# Fitting a minibinder to peptidase M19

The surface this binder covered on bacterial peptidase M19 ran from a largely hydrophobic patch of helices to the edge of a β-strand, where backbone groups were available for hydrogen bonding. The 66-residue minibinder laid its third helix across the patch and its tail along the strand, with its second helix beside a neighbouring loop.

Target sequence: MENVQYFHDKGIRYITLTHSLSNHISDSSYDENKQWEGLSPFGQALIEEMNNVGMMIDVSHVSDDAFYQTIDLSRAPVIASHSSLRHFTPDWERNMSDEMVKAIAENGGVVQINFGSNFLINDNRVKDDSEEYIFADVADVADHIDRVVSLTSIRHVGIGSDYDGVGDTLPTGLKNASTYPNLIQELQKRGYSTSDIQLILGGNLARVWREVEEYAK

Starting binder: SSEERLEEFEEISSEIIDEIEKKDPDLAEKFRELVETTVKKGDEEDLDLLFGLLINLYLQYNHIYF

The two are predicted to dock like this:
Amino acid sequence: MENVQYFHDKGIRYITLTHSLSNHISDSSYDENKQWEGLSPFGQALIEEMNNVGMMIDVSHVSDDAFYQTIDLSRAPVIASHSSLRHFTPDWERNMSDEMVKAIAENGGVVQINFGSNFLINDNRVKDDSEEYIFADVADVADHIDRVVSLTSIRHVGIGSDYDGVGDTLPTGLKNASTYPNLIQELQKRGYSTSDIQLILGGNLARVWREVEEYAK
Amino acid sequence: SSEERLEEFEEISSEIIDEIEKKDPDLAEKFRELVETTVKKGDEEDLDLLFGLLINLYLQYNHIYF
């Protein structure tokens, strides 16, 4: 528990509860061996401590059970720092179902769309392994954004490219941060205003950060 | 005021870019150029978009996994 304040004092502003394997805090969406049926007892207590310190809670990577337990326990908005939608990638626990998107929005949180092609399209998950890798496009990113907005509102969607975690699988035209104008142009074509796009690029995340810090006061 | 907002933007963007530079110097340089260009144009809509993106990047560089 003291470690949360230590990291916050060092400038850390959000913590992801688990990663590729279930840990002493939470089950992972990547780990078939669920240990806790969600959060461990330590993980449940950690949610309150993170709220009290003003540390944003990141639910990307966690199991579905851990996600809902975190939403229920947290008194402040949470984020999914780099998750996309299961609607476009059926049966993949790593991405968020429509119901999870609605739940994080009701919490006041934000879904930060992950740009990895496997997060955006299902083609590589269903193709023969001998077939060439299929890259998503900027339009696929915008499709995920559109769906979050349709299910909830403009206030609950952002971008979380996870550049280090997805490497060479980023969409054509979004291979690095210097290509964000391509996404902006696509969103403009779809009718998003400049203020909507500002919220998507970072305004919604900044709001959650502010609200989390205000809770801790 | 527009002057206070621009000064705050320049101060915050400089801090964020310094953090980016620790891990990706080439990207930091690209953002320095983009900030300079956007400030020179003075387009408030472009400043708002760039500020949102910079905040997002700042938070990405200030997180950990447990």

All structures were computed rather than measured, as was every verdict on whether a mutation helped, hurt or made no difference.

At the start, binder L49 nestled among target I184, T194, I197, Q198 and L201, while binder L59 lay against a group including target M56, L205 and W209. Between them, binder N56 hydrogen-bonded to the backbone of target I159 and L201. In the tail, I64 and F66 both met target F7 and I15.

Each design was made from and compared with the best so far, called the reference. Mutations carried forward only when a design became the new reference.

## 1. K30E/D48E

By the model, K30E/D48E was more likely to bind than the start, and it became the reference. Binder K30 had only grazed target S178, whereas E30 hydrogen-bonded to the backbone of target A177. A carboxylate can accept a bond from a backbone NH, which lysine's amine cannot, and this may explain the gain. Binder position 48 stayed marginal to target Q198, though neither mutation was tested alone.

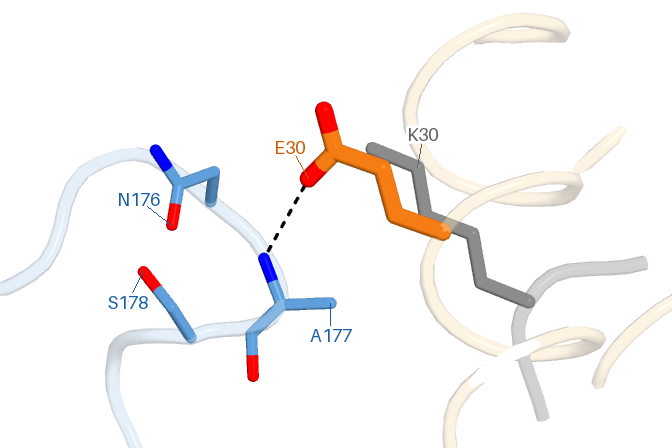
K30E beside target N176, A177 and S178, with the old side chain gray, the new one orange and target residues blue. Dashes in these pictures mark polar contacts in a single prediction; the text counts only contacts that most of the models share.

## 2. L49Y/G52A/Q60I/I64V

L49Y/G52A/Q60I/I64V left the predicted likelihood of binding about the same. Binder Y49 kept leucine's partners and added a hydrogen bond to target T194, while binder A52 settled against target Q198, L201 and G202. The binder's shorter V64 lost target F7, and its position 60 remained loosely engaged. Gains and losses may have cancelled.

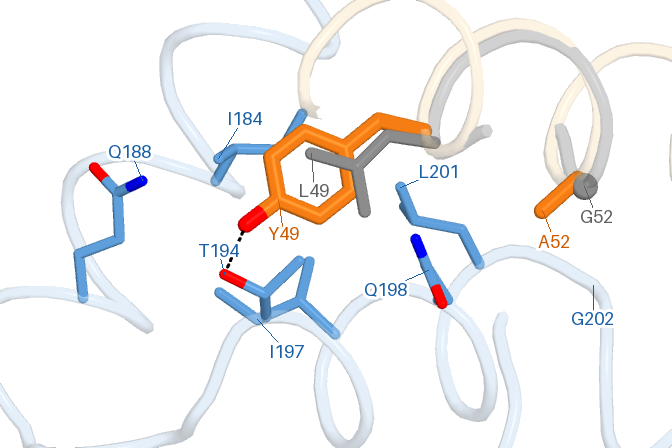
L49Y/G52A among target I184, T194, Q198, L201 and G202.

## 3. E30M/F31M/L59I/N62Y

The model rated E30M/F31M/L59I/N62Y less likely to bind. It could not place this binder reliably, so the new contacts were unknown. Methionine could not replace binder E30's hydrogen bond to target A177, which was one possible cost among several.

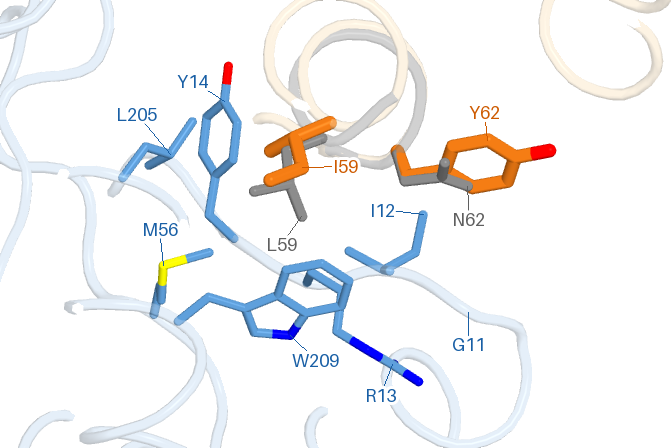
L59I/N62Y with target R13, M56, L205 and W209.

## 4. E30Q/F31L/E45D/N62S

With E30Q/F31L/E45D/N62S, modelled binding was about as likely as before. Binder Q30 preserved the bond to target A177, suggesting that this contact needed no negative charge. Binder L31 gave up packing against target A177 and Y180, while binder D45 still met target T194. Binder S62 held target R13 through backbone atoms, as asparagine had.

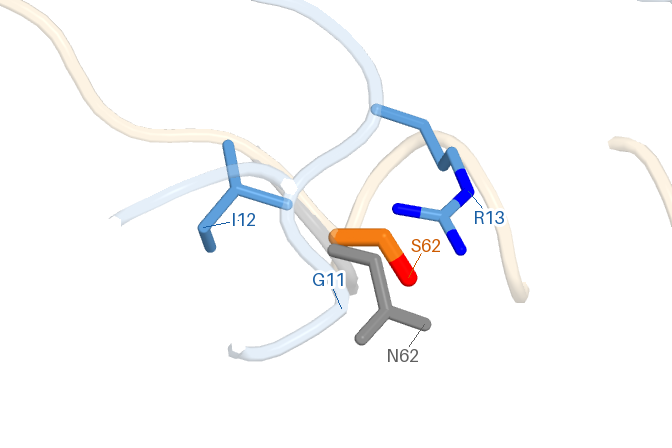
N62S next to target G11, I12 and R13.

## 5. E30D/L49Y/N62T/I64V

E30D/L49Y/N62T/I64V came out less likely to bind in the model. Binder D30, perhaps too short, lost the bond to target A177. The tail loosened too, as T62 and V64 dropped their backbone bonds to target R13 and Y14, respectively. Binder Y49 kept the existing packing. Because L49Y and I64V had been tolerated in design 2, E30D and N62T were the stronger suspects.

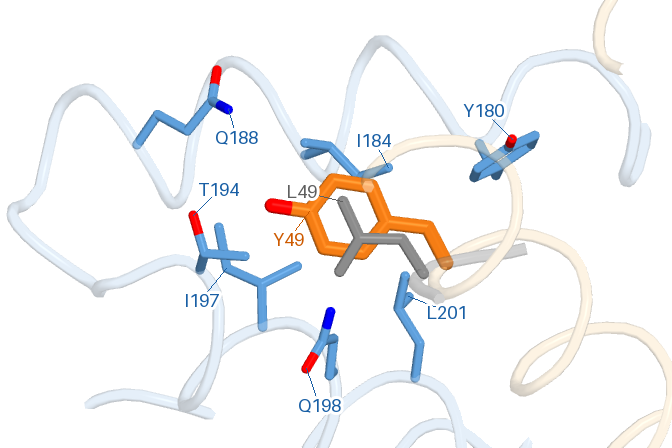
L49Y surrounded by target I184, T194, I197, Q198 and L201.

## 6. L59I/N62S/I64A/Y65H

The computed chance of binding hardly moved with L59I/N62S/I64A/Y65H. Binder I59 kept target L205 and W209 but lost M56 and R13, the latter now touched by binder S62. Binder H65 retained tyrosine's partners. Binder A64 shed isoleucine's packing yet stayed bonded to the backbone of target Y14 and T16, hinting that strand pairing mattered more here than bulk.

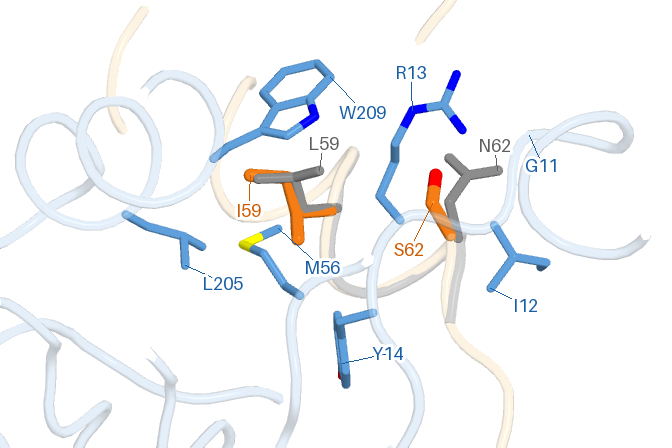
L59I/N62S near target R13, M56, L205 and W209.

## 7. L27I/T37R/E45D/G52A

L27I/T37R/E45D/G52A was far more likely to bind, according to the model, and became the reference. Where binder G52 had made little contact, alanine's methyl group rested on target Q198, L201 and G202. Alanine also favors a helix more than glycine does. Elsewhere, binder I27 lost packing against target N176 and A177, binder R37 brushed target S178, and binder D45 stayed on target T194.

G52A offered the clearest explanation, but it had also appeared in design 2 without a net gain, so its companions probably mattered.

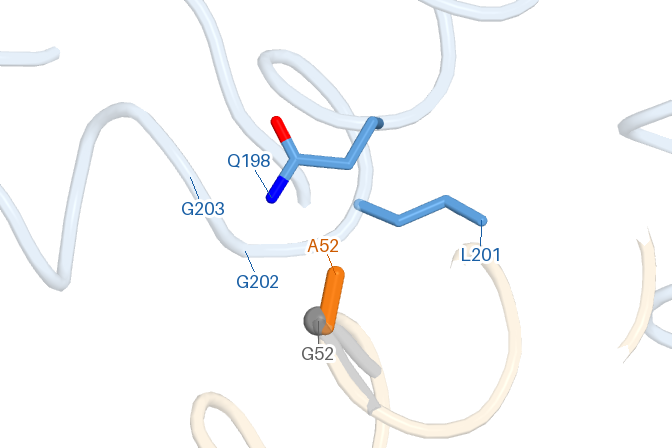
G52A facing target Q198, L201, G202 and G203.

## 8. L34F/L49F/A52V/Q60E

Predicted binding became far less likely with L34F/L49F/A52V/Q60E. No dependable arrangement of the complex emerged. In the reference, binder L34 and Q60 had touched the target only lightly, whereas binder L49 and A52 both pressed against target Q198 and L201. Enlarging that pair together may have crowded the interface.

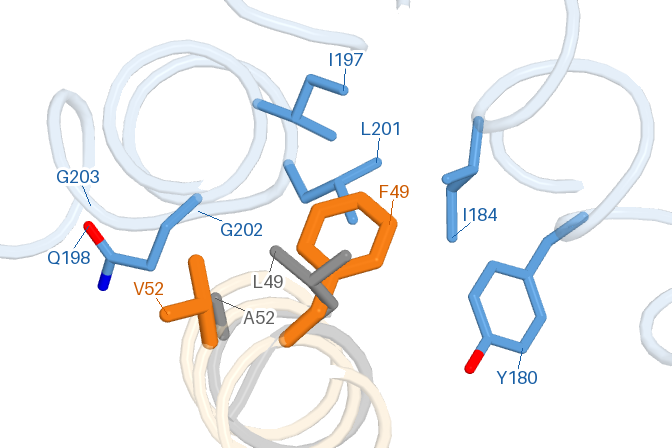
L49F/A52V laid onto the earlier design's pose, near target I184, Q198, L201 and G202.

## 9. H63F/F66T

H63F/F66T made the design less likely to bind, by the model. Binder F63 lay against target Y14 just as histidine had. Binder T66 kept the backbone bond to target T16 and gained a bond to target L17, but lost one to target N23, along with packing against target F7, I15 and I25. A small polar residue probably covered this hydrophobic patch poorly.

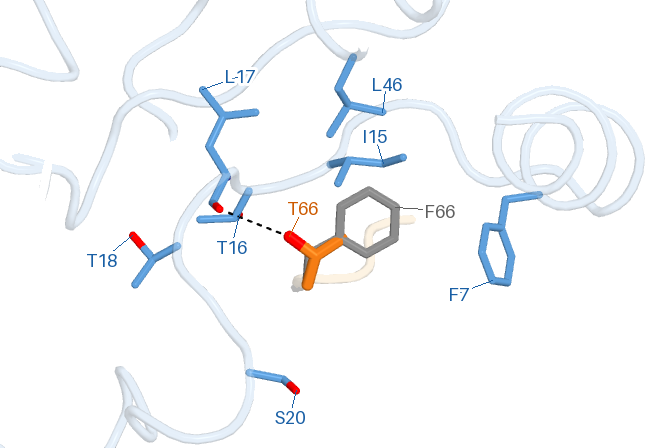
F66T beside target F7, I15, T16 and L17.

## 10. F31L/N62S

The model found F31L/N62S about as likely to bind as the reference. Binder L31 still met target A177, and binder L34 gained contact with target S178 and P181. Binder S62 added packing to its backbone bond with target R13. Neither original side chain seemed essential.

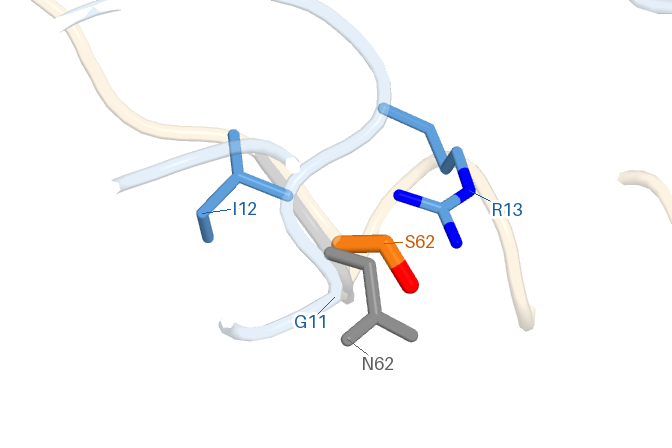
N62S alongside target G11, I12 and R13.

## 11. L34R/Y65F

L34R/Y65F made no clear difference to the modelled likelihood of binding. Binder R34 bonded to the backbone of target A177 and leaned on target Y180, but binder F31 lost its hold on target A177. Binder F65 kept target T16 and H19 and added Y163, so tyrosine's hydroxyl looked dispensable.

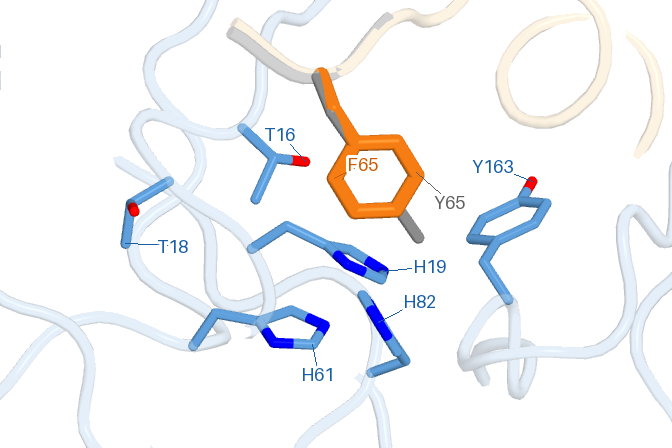
Y65F among target T16, H19 and Y163.

## 12. F31L/E48K/I64A/F66L

F31L/E48K/I64A/F66L was predicted to be more likely to bind and took over as the reference. Binder L66 kept target F7, I15 and I25 and added L46, although its backbone bonds to target T16 and N23 disappeared. Binder A64 lost target I15 but remained paired with the strand, and binder Q60 gained a bond to the backbone of target I159.

Contacts at binder positions 31 and 48 were unchanged. The smaller tail residues may have fitted better together, but no single mutation could be credited.

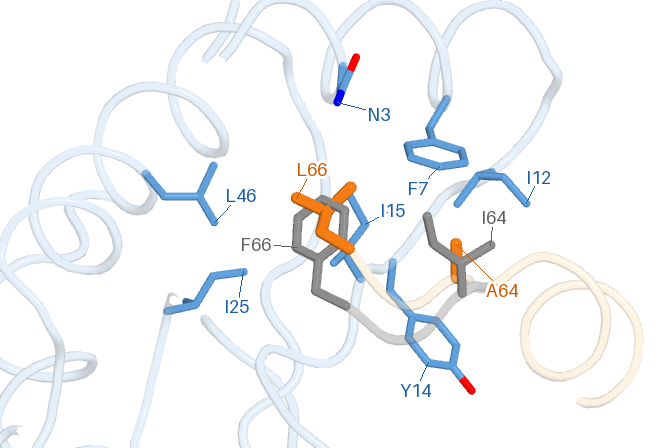
I64A/F66L with target F7, I12, I15, I25 and L46.

## 13. L31M/D45L/H63L/A64W

In the model, L31M/D45L/H63L/A64W was far less likely to bind. Binder M31 and L45 kept the old partners, but the tail shifted. Binder W64 lost its backbone bonds to target Y14 and T16, and binder L63 and Y65 paired with target Y14 instead. Tryptophan may have been too bulky for the original alignment. Binder L59 also lost target R13 and M56.

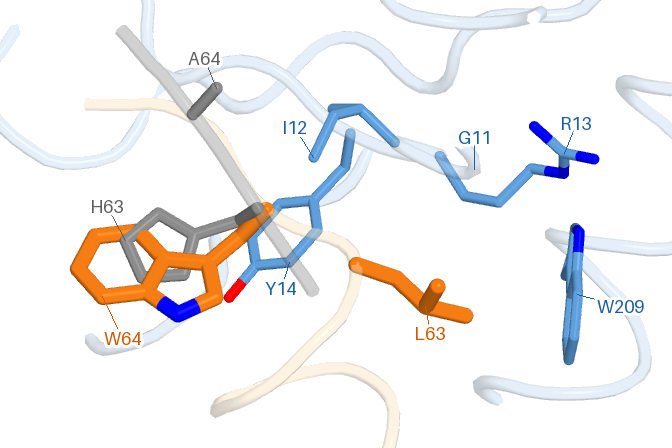
H63L/A64W near target R13, Y14 and W209, with the old binder laid onto the new pose.

## 14. L31V/L59Y/Q60W/Y61L

L31V/L59Y/Q60W/Y61L sharply lowered the computed likelihood of binding. Binder Q60 had hydrogen-bonded to target I159 and S161, whereas tryptophan merely rested on target D164. Binder N56 also lost its bond to target Q112. Binder V31 and L61 made little or no contact, while binder Y59 retained leucine's partners. Disruption of the polar network was a plausible cause.

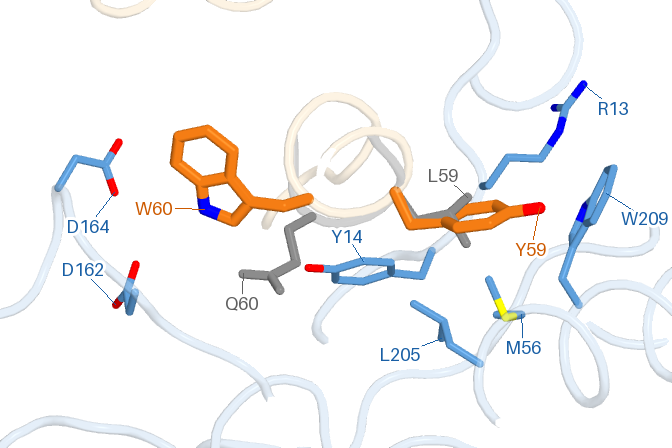
L59Y/Q60W amid target R13, M56, D164, L205 and W209.

## 15. L34F/D45E/A52I/A64L

Binding was far less likely with L34F/D45E/A52I/A64L, the model indicated. Binder I52 lost target L201 and touched G203 instead, binder E45 and L49 slipped from target T194, and binder E30 lost its bond to target A177. Binder F34 kept the old contacts, and binder L64 stayed paired but lost target I12. As in design 8, a β-branched residue at binder position 52 may have wedged the helix away.

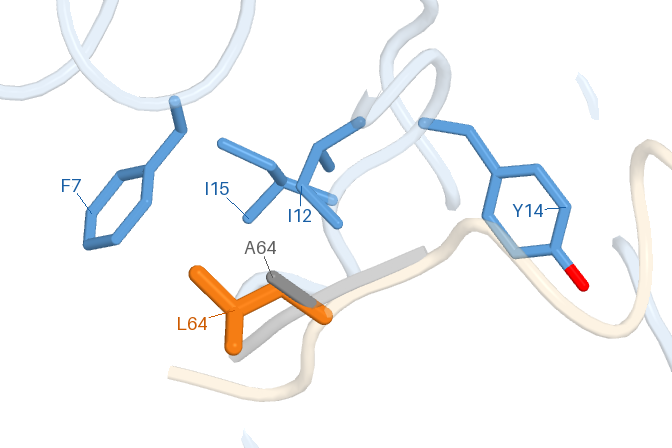
A64L beside target F7, I12, Y14 and I15.

## 16. Q60H/Y61W/N62L/A64S

The model judged Q60H/Y61W/N62L/A64S much less likely to bind. Binder H60 made a backbone bond to target Y14 but lacked glutamine's bonds to target I159 and S161. Binder S64 lost target F7, binder W61 stayed peripheral, and binder L62 added a backbone bond to target Y14. The new bonds apparently could not offset the losses.

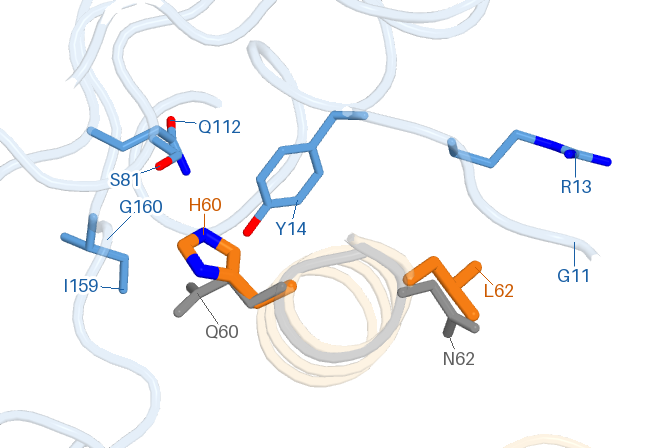
Q60H/N62L with target R13, Y14, I159 and G160.

## 17. R37A/L59S/N62S/Y65F

R37A/L59S/N62S/Y65F left the design far less likely to bind, by the model. Binder S59 retained only target W209, abandoning R13, M56 and L205, and binder A37 lost arginine's bond to the backbone of target S178. N62S and Y65F preserved their contacts and had been tolerated earlier, which pointed to L59S, R37A or both.

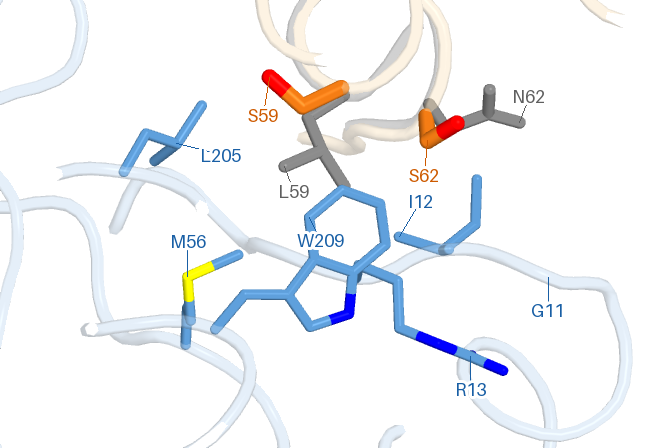
L59S/N62S near target R13, M56, L205 and W209.

## What this target wants from a binder

Design 12 was the best overall and was predicted to be far more likely to bind than the start. It carried L27I/K30E/F31L/T37R/E45D/D48K/G52A/I64A/F66L, and its interface was modelled with confidence.

Final binder: SSEERLEEFEEISSEIIDEIEKKDPDIAEELRELVERTVKKGDEDDLKLLFALLINLYLQYNHAYL

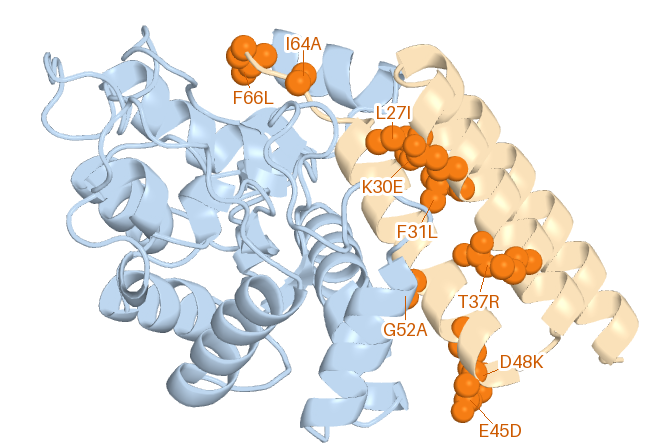
The final complex, with the target pale blue, the binder pale orange and side chains that differ from the start as orange spheres.

The predictions favored a helix with hydrophobic anchors, binder L49 near target I184 and L201 and binder L59 near target M56 and W209, with a small alanine at binder position 52. They also favored amides at binder N56 and Q60 for bonding around target I159, although N56 was never varied and isoleucine had been tolerated at binder position 60 before its bonds formed.

On the binder's second helix, glutamate or glutamine at position 30 reached the backbone of target A177, and arginine at 37 reached that of target S178. The favored tail paired with the target strand, with a compact residue at binder position 64 and a hydrophobic one at 66.

Less favored binders had valine or isoleucine at 52, serine at 59, tryptophan or histidine at 60, tryptophan at 64 or threonine at 66. Each came with other mutations, so these remained inferences about what to avoid: crowding the helix, uncovering hydrophobic patches, breaking the polar network and shifting the tail along the strand.